Minibinder mutations against a Phocaeicola coprocola lipocalin family protein

The target was a lipocalin family protein from Phocaeicola coprocola.

Target sequence: MLKIKKNTLARLTLFMLMLCMTFTITSCSEDEEANVQVSKEMLIGQWILVKDVVTVNGESETDEYPVEAREEVLTFNSDGTYSDQWPSDNEIDYGTWQMAADDKIMLTMDGESIVLTLRELTSSKLVLYYEGVFEDLGETIYYQTEMVYVK

Starting binder: MIEFKFVRFNFRILYRAYIFKVKLLIRKSPDDEISEKLRRELYPLMKEYQPLFSEARAKGKSGDDFEDLFEEFEEEAQEIIEEILEEN

Backbone model:
């Protein structure tokens, strides 16, 4: 903004209303902000877990859940809150969410955060992805997890 | 109530990965006798801890409590694996 204001003053533009905030939005970052906003709007709503896949050292295990079982219900709200519900446990977790990138969301609960990759996002399907590492018996174990939700 | 991200979302991810790693170790053992010993010792351990994790979750236990419970489980599993593999 300061750099843009300095250049604008050098050009001596007489139209002073709405000069700084709206014009800075039209830069290259505007396309990324628009993509983030579209992803954010598509996320809003209730998502039911139907499959997850865990991979360890290239081998995978898949668990599938009938949608009517409502194994987990993950809800994103437009006010930046989320809830995560497991009806069989009669428990609901509450926290906040925000976009961290076009394809990443951050969930925060009790001051702790996790960043998840949006591998797929449509109006009816959400695939969350996470990968990590842990040490076990002197060996580094690489793992990946996909969680598949539907609306 | 204090809800811990590690207890709910992050713990599920890590716990599922660790359990699968243990199952792979059992299945990929080079000897049927070793695989059977691992299964006989590790499956009861997993069954013992499953309700402990569920109870801690239902009572809203802290993330530190879940980490401690997971570390106990992990340490016991590692001791069993080392003992059985070192005998062979």
């Amino acid at each position: 903004m300061l750099k843009i204001k300095k250049n604008t003053l050098a050009r001596l533009t007489l139209f002073m209303l709405m000069l700084c905030m709206t014009f800075t939005i039209t830069s290259c970052s505007e396309d990324e902000e628009a993509n983030v906003q579209v992803s954010k709007e598509m996320l809003i709503g209730q998502w039911i877990l139907v499959k997850d896949v865990v991979t360890v050292n290239g081998e995978s295990e898949t668990d599938e859940y009938p949608v009517e079982a409502r194994e987990e219900v993950l809800t994103f709200n437009s006010d930046g809150t989320y809830s995560d519900q497991w009806p069989s446990d009669n428990e609901i977790d509450y926290g906040t969410w925000q976009m961290a990138a076009d394809d990443k969301i951050m969930l925060t609960m009790d001051g702790e955060s996790i960043v998840l990759t949006l591998r797929e996002l449509t109006s009816s399907k959400l695939v969350l992805y996470y990968e990590g590492v842990f040490e076990d018996l002197g060996e580094t174990i690489y793992y990946q997890t996909e969680m598949v939700y539907v609306k | 109530m204090i809800e811990f991200k590690f207890v709910r979302f992050n713990f599920r991810i890590l716990y599922r990965a660790y359990i699968f790693k243990v199952k792979l170790l059992i299945r990929k053992s080079p000897d049927d006798e070793i695989s059977e010993k691992l299964r006989r010792e590790l499956y009861p351990l997993m069954k013992e801890y499953q309700p402990l994790f569920s109870e801690a979750r239902a009572k809203g236990k802290s993330g530190d409590d879940f980490e401690d419970l997971f570390e106990e489980f992990e340490e016991e599993a590692q001791e069993i694996i080392e003992e059985i593999l070192e005998e062979n």

All structures and binding changes here are computational predictions, not experimental observations.

1. Once I13->K was introduced, the binder was predicted to hold the target more loosely. Binder I13, in helix 1, had rested against target Y130, Y143, T145 and M147. Lysine kept T145 and M147 but left the tyrosines, and the binder moved, breaking the salt bridge from its R12 to target E72. A charge probably suited this largely nonpolar patch poorly. The starting design remained the parent.

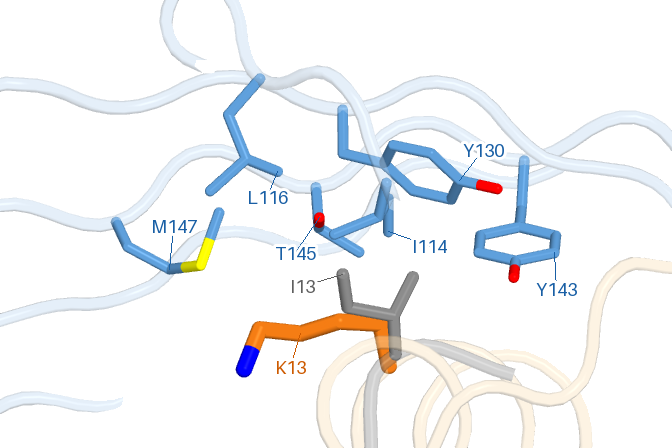
I13->K near target Y130, Y143, T145 and M147, with the old side chain in gray, the new one in orange and target residues in blue. These views use one predicted model apiece and draw its polar contacts as dashes; a bond that most other predictions lack is treated as absent in the text.

2. With the parent as the baseline, V7->K lowered predicted affinity. Neither side chain at this binder loop position touched the target consistently. Nearby, binder R8 gained polar contacts with target D89 and E91, while binder N10 lost target I114. These indirect changes did not clearly explain the result, and the mutation was dropped.

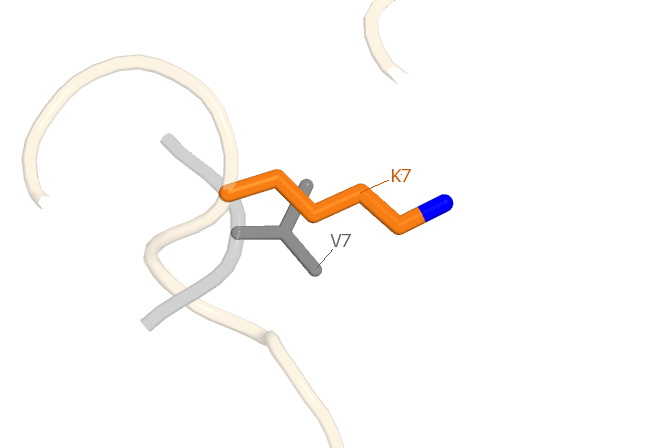
V7->K, with no target residue near enough to draw.

3. When K21->R was introduced, the computed verdict for binding was improvement. In helix 1, binder K21 had touched target V56 and I141 and paired with D136. With the binder slightly or otherwise repositioned, arginine left V56 but kept I141, lay against F134, hydrogen-bonded to the D136 backbone and bridged both D136 and E139. Its broad guanidinium group probably served this acidic cluster better than a single amine. This mutant became the parent.

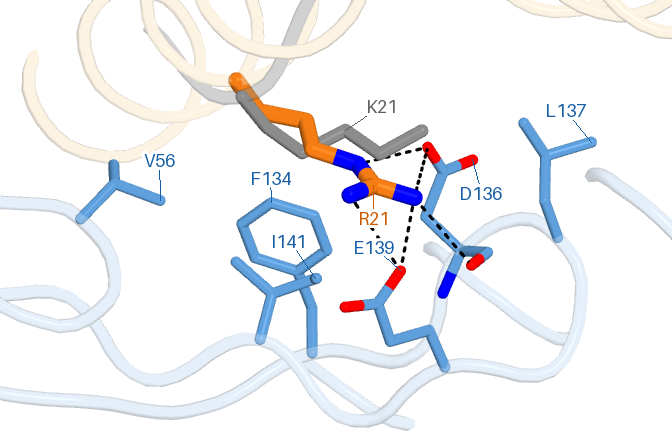
K21->R near target F134, D136, E139 and I141, with the old binder overlaid on the new pose.

4. For the F9->Y/G63->S mutant, predicted affinity improved. Binder F9, in helix 1, had sat against target L116 and M147. Tyrosine kept both, reached L107 and hydrogen-bonded to target Y149. Binder S63, in helix 3, only grazed target D110, where glycine had made no lasting contact. The added hydroxyl on the ring was a plausible cause, but neither mutation was tested alone. Both were carried forward.

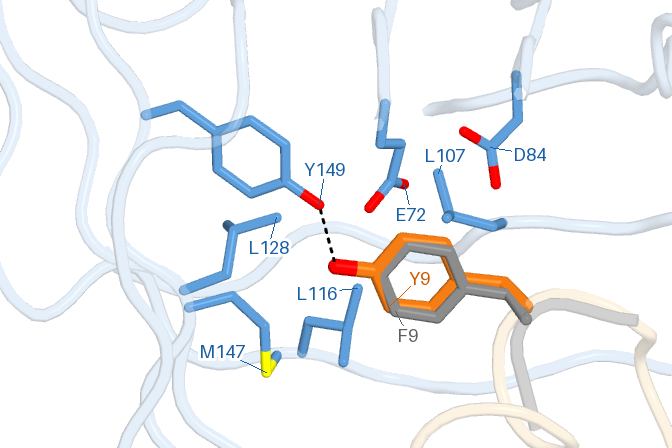
F9->Y near target L107, L116, M147 and Y149.

5. Once N10->E was introduced, the binder was predicted to bind about as before. Binder N10, in helix 1, had leaned on target I114, which glutamate merely brushed, and binder R12 lost its salt bridge to target D52. The new charge found no partner, suggesting that little depended on it. The parent was unchanged.

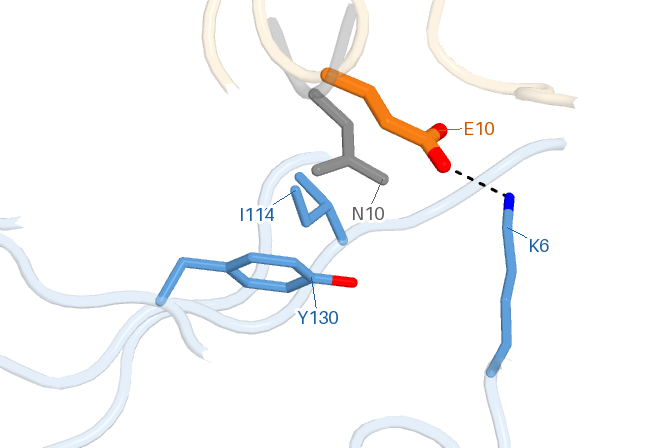
N10->E near target I114 and Y130.

6. Against the parent, F4->M/R12->L/R57->T sharply lowered predicted affinity. Binder position 4 stayed clear of the target. In helix 1, L12 kept target W86 but lost the arginine's salt bridges to D52 and E72. In helix 2, T57 only skimmed target E91, whereas R57 had bridged D89 and D93 and hydrogen-bonded to the D84 backbone. Removing these positive charges from an acidic surface was the likely cost, though their shares could not be separated. The mutant was discarded.

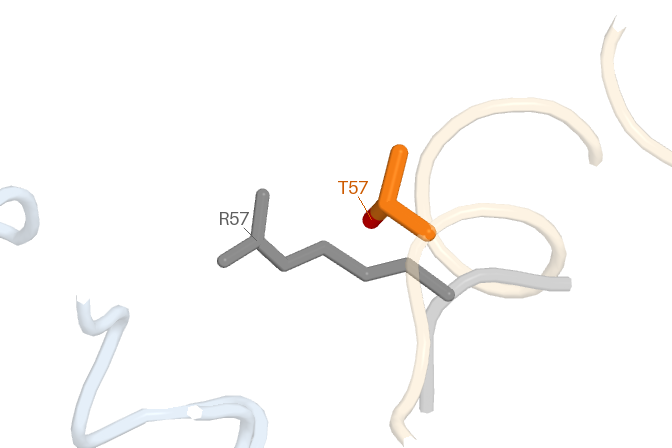
R57->T, with the old binder overlaid on the new pose and no target residue near enough to draw.

7. With Y9->G/F20->K/L25->I, all in helix 1, the computed verdict was severe impairment. Glycine gave up binder Y9's contacts with target L107, L116, M147 and Y149. Binder F20 had covered target V54, V56 and E59 to E61; lysine turned toward D52 and D63 instead, while binder R12 lost its salt bridges. Position 25 stayed marginal. Losing both aromatic rings probably outweighed the new charge pairs, and the parent was retained.

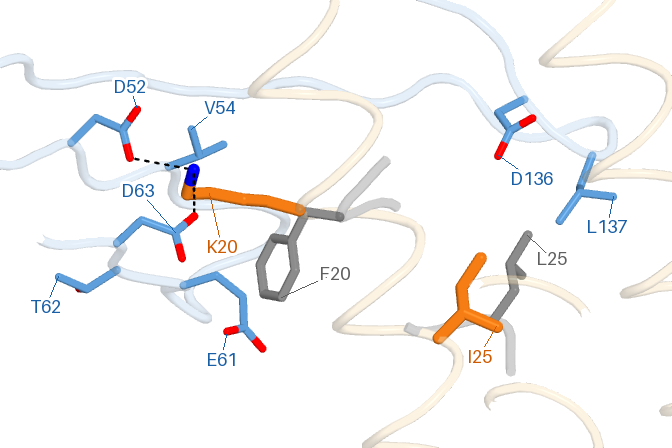
F20->K/L25->I near target D52, V54, E61, D63, D136 and L137.

8. For the F20->P/L24->F/A58->E mutant, predicted affinity declined steeply. The binder adopted a different pose, with its P20 touching only target V54 and Y143. Binder L24 had lain on target V56 and E59, whereas F24 reached from V56 toward F134, L137 and I141. Binder E58 lost alanine's faint contact with target D89 and E91. Proline may have distorted helix 1 as well as removing a ring, but it was not tested alone. None was kept.

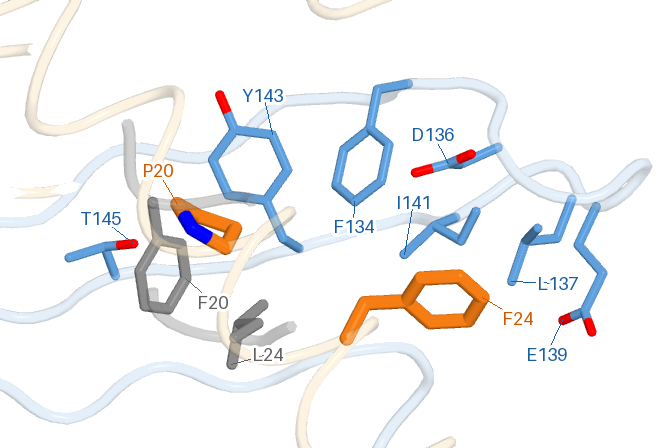
F20->P/L24->F near target F134, L137, I141 and Y143, with the old binder overlaid on the new pose.

9. Once R8->K/N10->E/E74->R was introduced, the binder was predicted to bind more tightly. Binder loop residue 8 kept target M109 and switched its salt bridge from D93 to D110, while binder E10 stayed on target I114. In helix 3, binder E74 had sat near the like-charged target D136; arginine paired with it and hydrogen-bonded to the E135 backbone. Turning repulsion into attraction plausibly helped, and N10->E alone had made little difference, but positions 8 and 74 were not separated. This mutant became the parent.

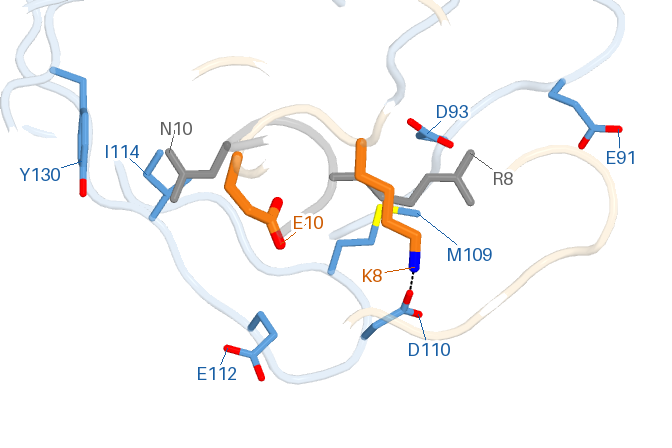
R8->K/N10->E near target D93, M109, D110 and I114.

10. Relative to that parent, L14->I/E55->K/R57->L reduced predicted affinity. Binder L14, in helix 1, had fitted against target F134 and Y143, but isoleucine only grazed Y143. Binder L57 lost the arginine's links to target D89, D93 and the E91 backbone, and position 55 made no contact either way. The binder moved, and its R74 let go of target E135 and D136. Any of these losses could have contributed. The mutant was dropped.

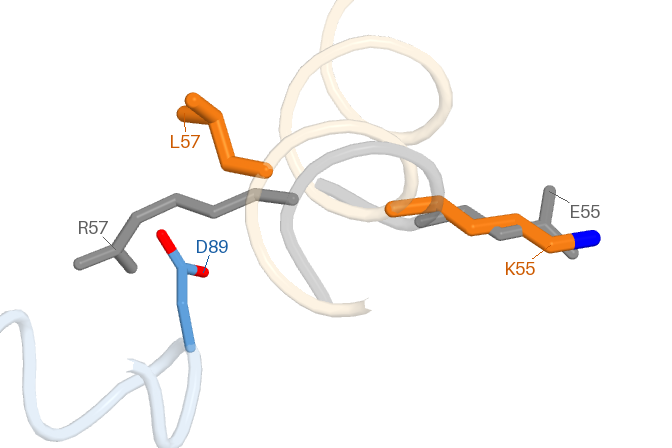
E55->K/R57->L near target D89, with the old binder overlaid on the new pose.

11. When E10->R/A17->I/S63->R was introduced, the modelled result was much weaker binding. Binder R10 kept target I114 and hydrogen-bonded to the S113 backbone, while R63 lost serine's light contacts. In helix 1, binder A17 had touched only target Y143; isoleucine also met V54 and F134. The binder shifted, its L14 losing target F134 and its R57 losing E91 and D93. Extra bulk at 17 may have displaced the helix, though it was not isolated. The parent stood.

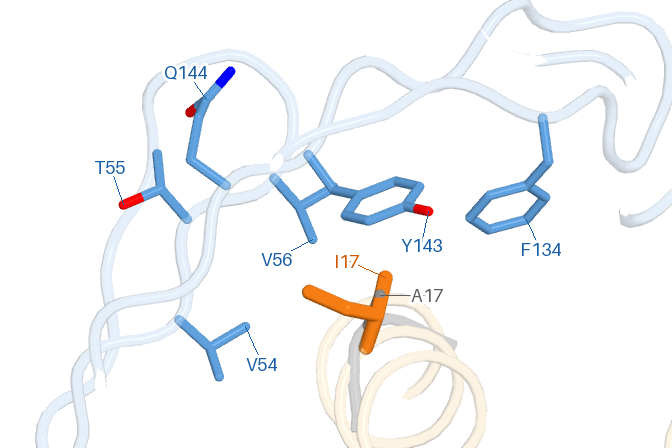
A17->I near target V54, F134 and Y143, with the old binder overlaid on the new pose.

12. For the R57->K/S63->G mutant, predicted affinity declined. Binder K57 kept the positive charge but lay against target W86, without the bonds to D89, E91 and D93. Glycine removed binder S63's light touch on target M109, D110 and E112. Charge alone seemed insufficient at 57, although the glycine could also have mattered. Neither mutation was kept.

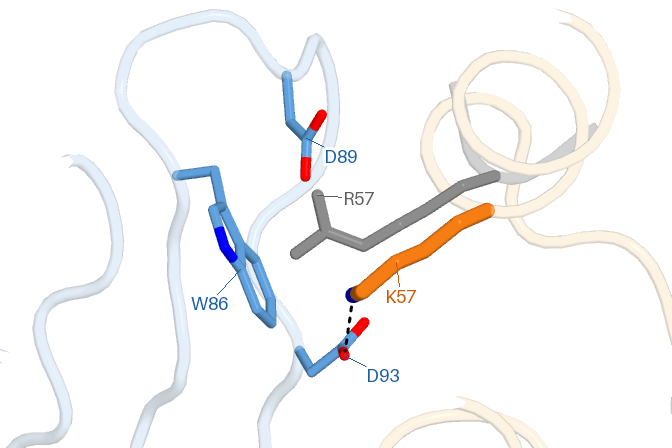
R57->K near target W86, D89 and D93, with the old binder overlaid on the new pose.

13. Once I13->K was made in the current parent, predicted binding loosened. Lysine retained isoleucine's contacts with target Y130 and M147 and added T145, but found no acidic partner. The binder moved, its Y9 losing target L107 and Y149, and its R12 trading target E72 for D89. As in mutant 1, a charge in this patch seemed to unsettle the neighbouring contacts. It was not adopted.

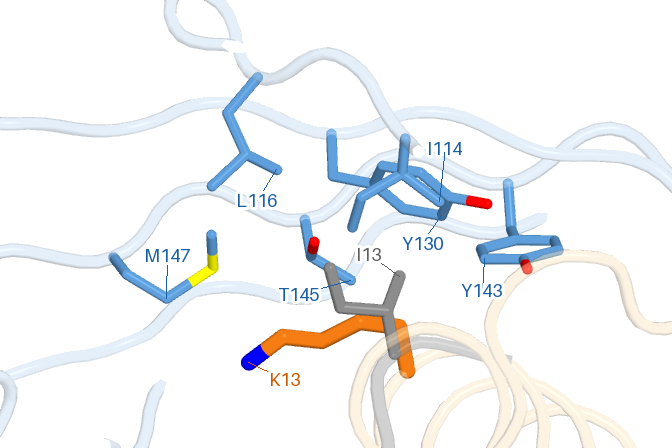
I13->K near target Y130, T145 and M147.

14. With the parent as the baseline, R21->I greatly lowered predicted affinity. Isoleucine touched target V56, F134 and I141 but could not replace the arginine's bonds to D136 and E139, and the binder shifted. Together with mutant 3, this suggested that the position needed a long, positive, hydrogen-bonding side chain as well as nonpolar contact. R21 was retained.

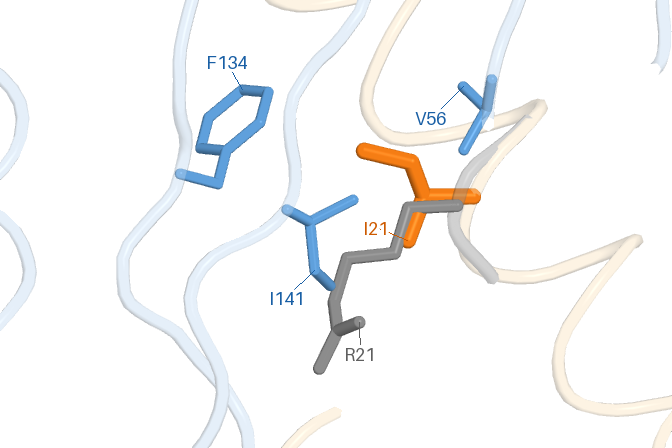
R21->I near target V56, F134 and I141, with the old binder overlaid on the new pose.

15. With V7->K/I13->K, the computed verdict was impairment. Binder position 7 exchanged a faint contact with target D93 for one with E112. Binder K13 again lay among target Y130, T145 and M147, while binder Y9 lost its hydrogen bond to target Y149 and binder R12 lost target E72. Each mutation had been unfavorable alone, and pairing them brought no rescue. The parent was unchanged.

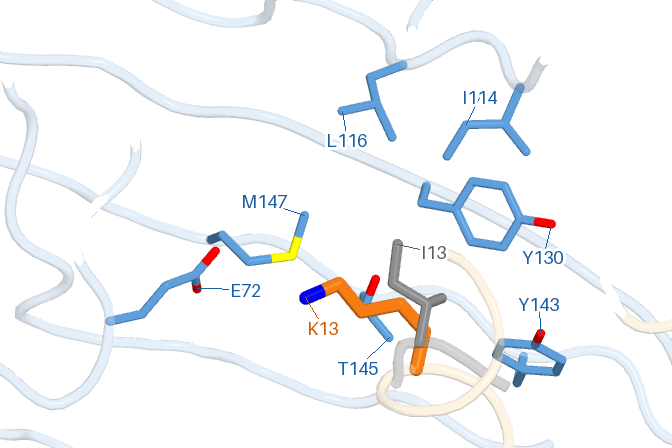
I13->K near target Y130, Y143, T145 and M147.

16. For the K28->P mutant, predicted affinity fell sharply. Binder K28, late in helix 1, had formed a salt bridge with target E59, which proline did not reach. The binder moved, and its R21 lost target E139 and the D136 backbone. The missing charge pair, a disturbed helix or both could have been responsible. K28 was retained.

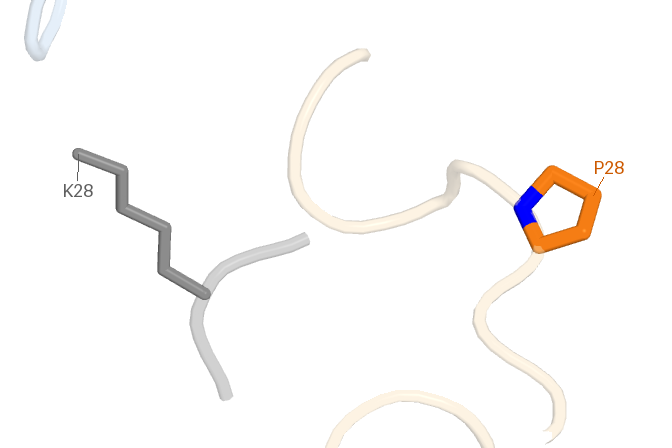
K28->P, with the old binder overlaid on the new pose and no target residue near enough to draw.

17. Once L24->M/R57->E/Q78->Y was introduced, the binder was predicted to bind far more loosely. Binder M24 kept leucine's contacts with target V56 and E59. Binder E57 rested on target W86, having lost D89, E91 and D93. In helix 3, binder Y78 kept target L137 and met I4 but lost glutamine's hydrogen bond to D136. Reversing a charge beside acidic residues was a likely contributor, though not isolated. The mutant was discarded.

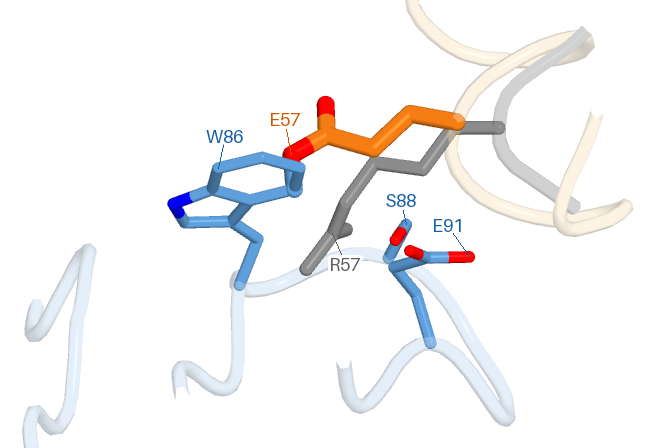
R57->E near target W86, S88 and E91, with the old binder overlaid on the new pose.

18. Against the parent, F20->K lowered predicted affinity. Lysine still touched target V54 and V56 and gained a salt bridge to E61, but lost the ring's contact with E59 and S60. Binder K28 also stopped lying against target E59. Broad coverage of these strands appeared more valuable than another charge pair, consistent with mutants 7 and 8. F20 was retained.

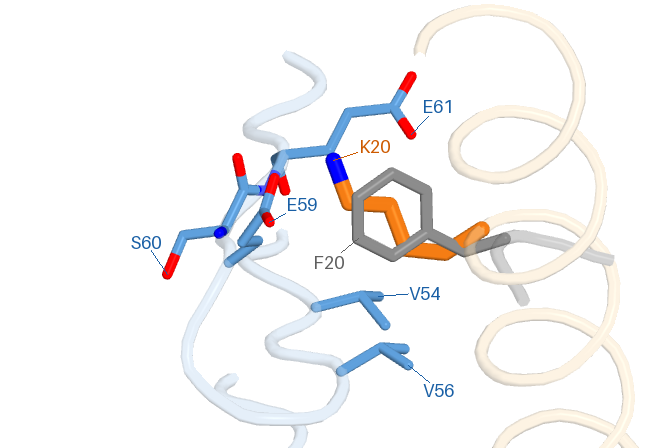
F20->K near target V54, V56, E59, S60 and E61.

The best design overall was mutant 9, carrying R8->K/F9->Y/N10->E/K21->R/G63->S/E74->R. It was predicted to bind far better than the starting design, with a confidently modelled interface.

Final binder: MIEFKFVKYEFRILYRAYIFRVKLLIRKSPDDEISEKLRRELYPLMKEYQPLFSEARAKGKSSDDFEDLFEEFREEAQEIIEEILEEN

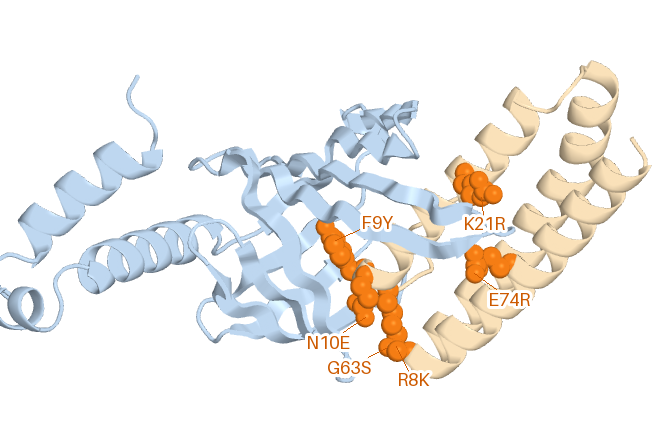
The final complex, with the target in pale blue, the binder in pale orange and side chains that differ from the start as orange spheres.

The predictions favored a binder whose first helix laid nonpolar side chains on the target's strands. Binder I13 suited target Y130 and M147, and the ring of F20 suited V54, V56 and E59 to E61. With support only from combined mutations, they also favored tyrosine at binder position 9, reaching target L107, L116 and Y149, and leucine at 14 and a small residue at 17 beside target Y143.

Around this core, the predictions favored positive side chains facing the target's acids. The clearest case was binder R21, bridging target D136 and E139. Binder K28 paired with target E59, R12 with E72 and D84, R16 with D52 and D63, R57 with D89 and D93, and R74 with D136, though the last four were never changed in isolation. Binder position 10 tolerated asparagine or glutamate.

The predictions argued against lysine at binder positions 7, 13 and 20, isoleucine at 21 and proline in helix 1, and every mutant that replaced R57 fared worse. Positive charge appeared useful where it met a target acid without displacing a well-fitted nonpolar side chain.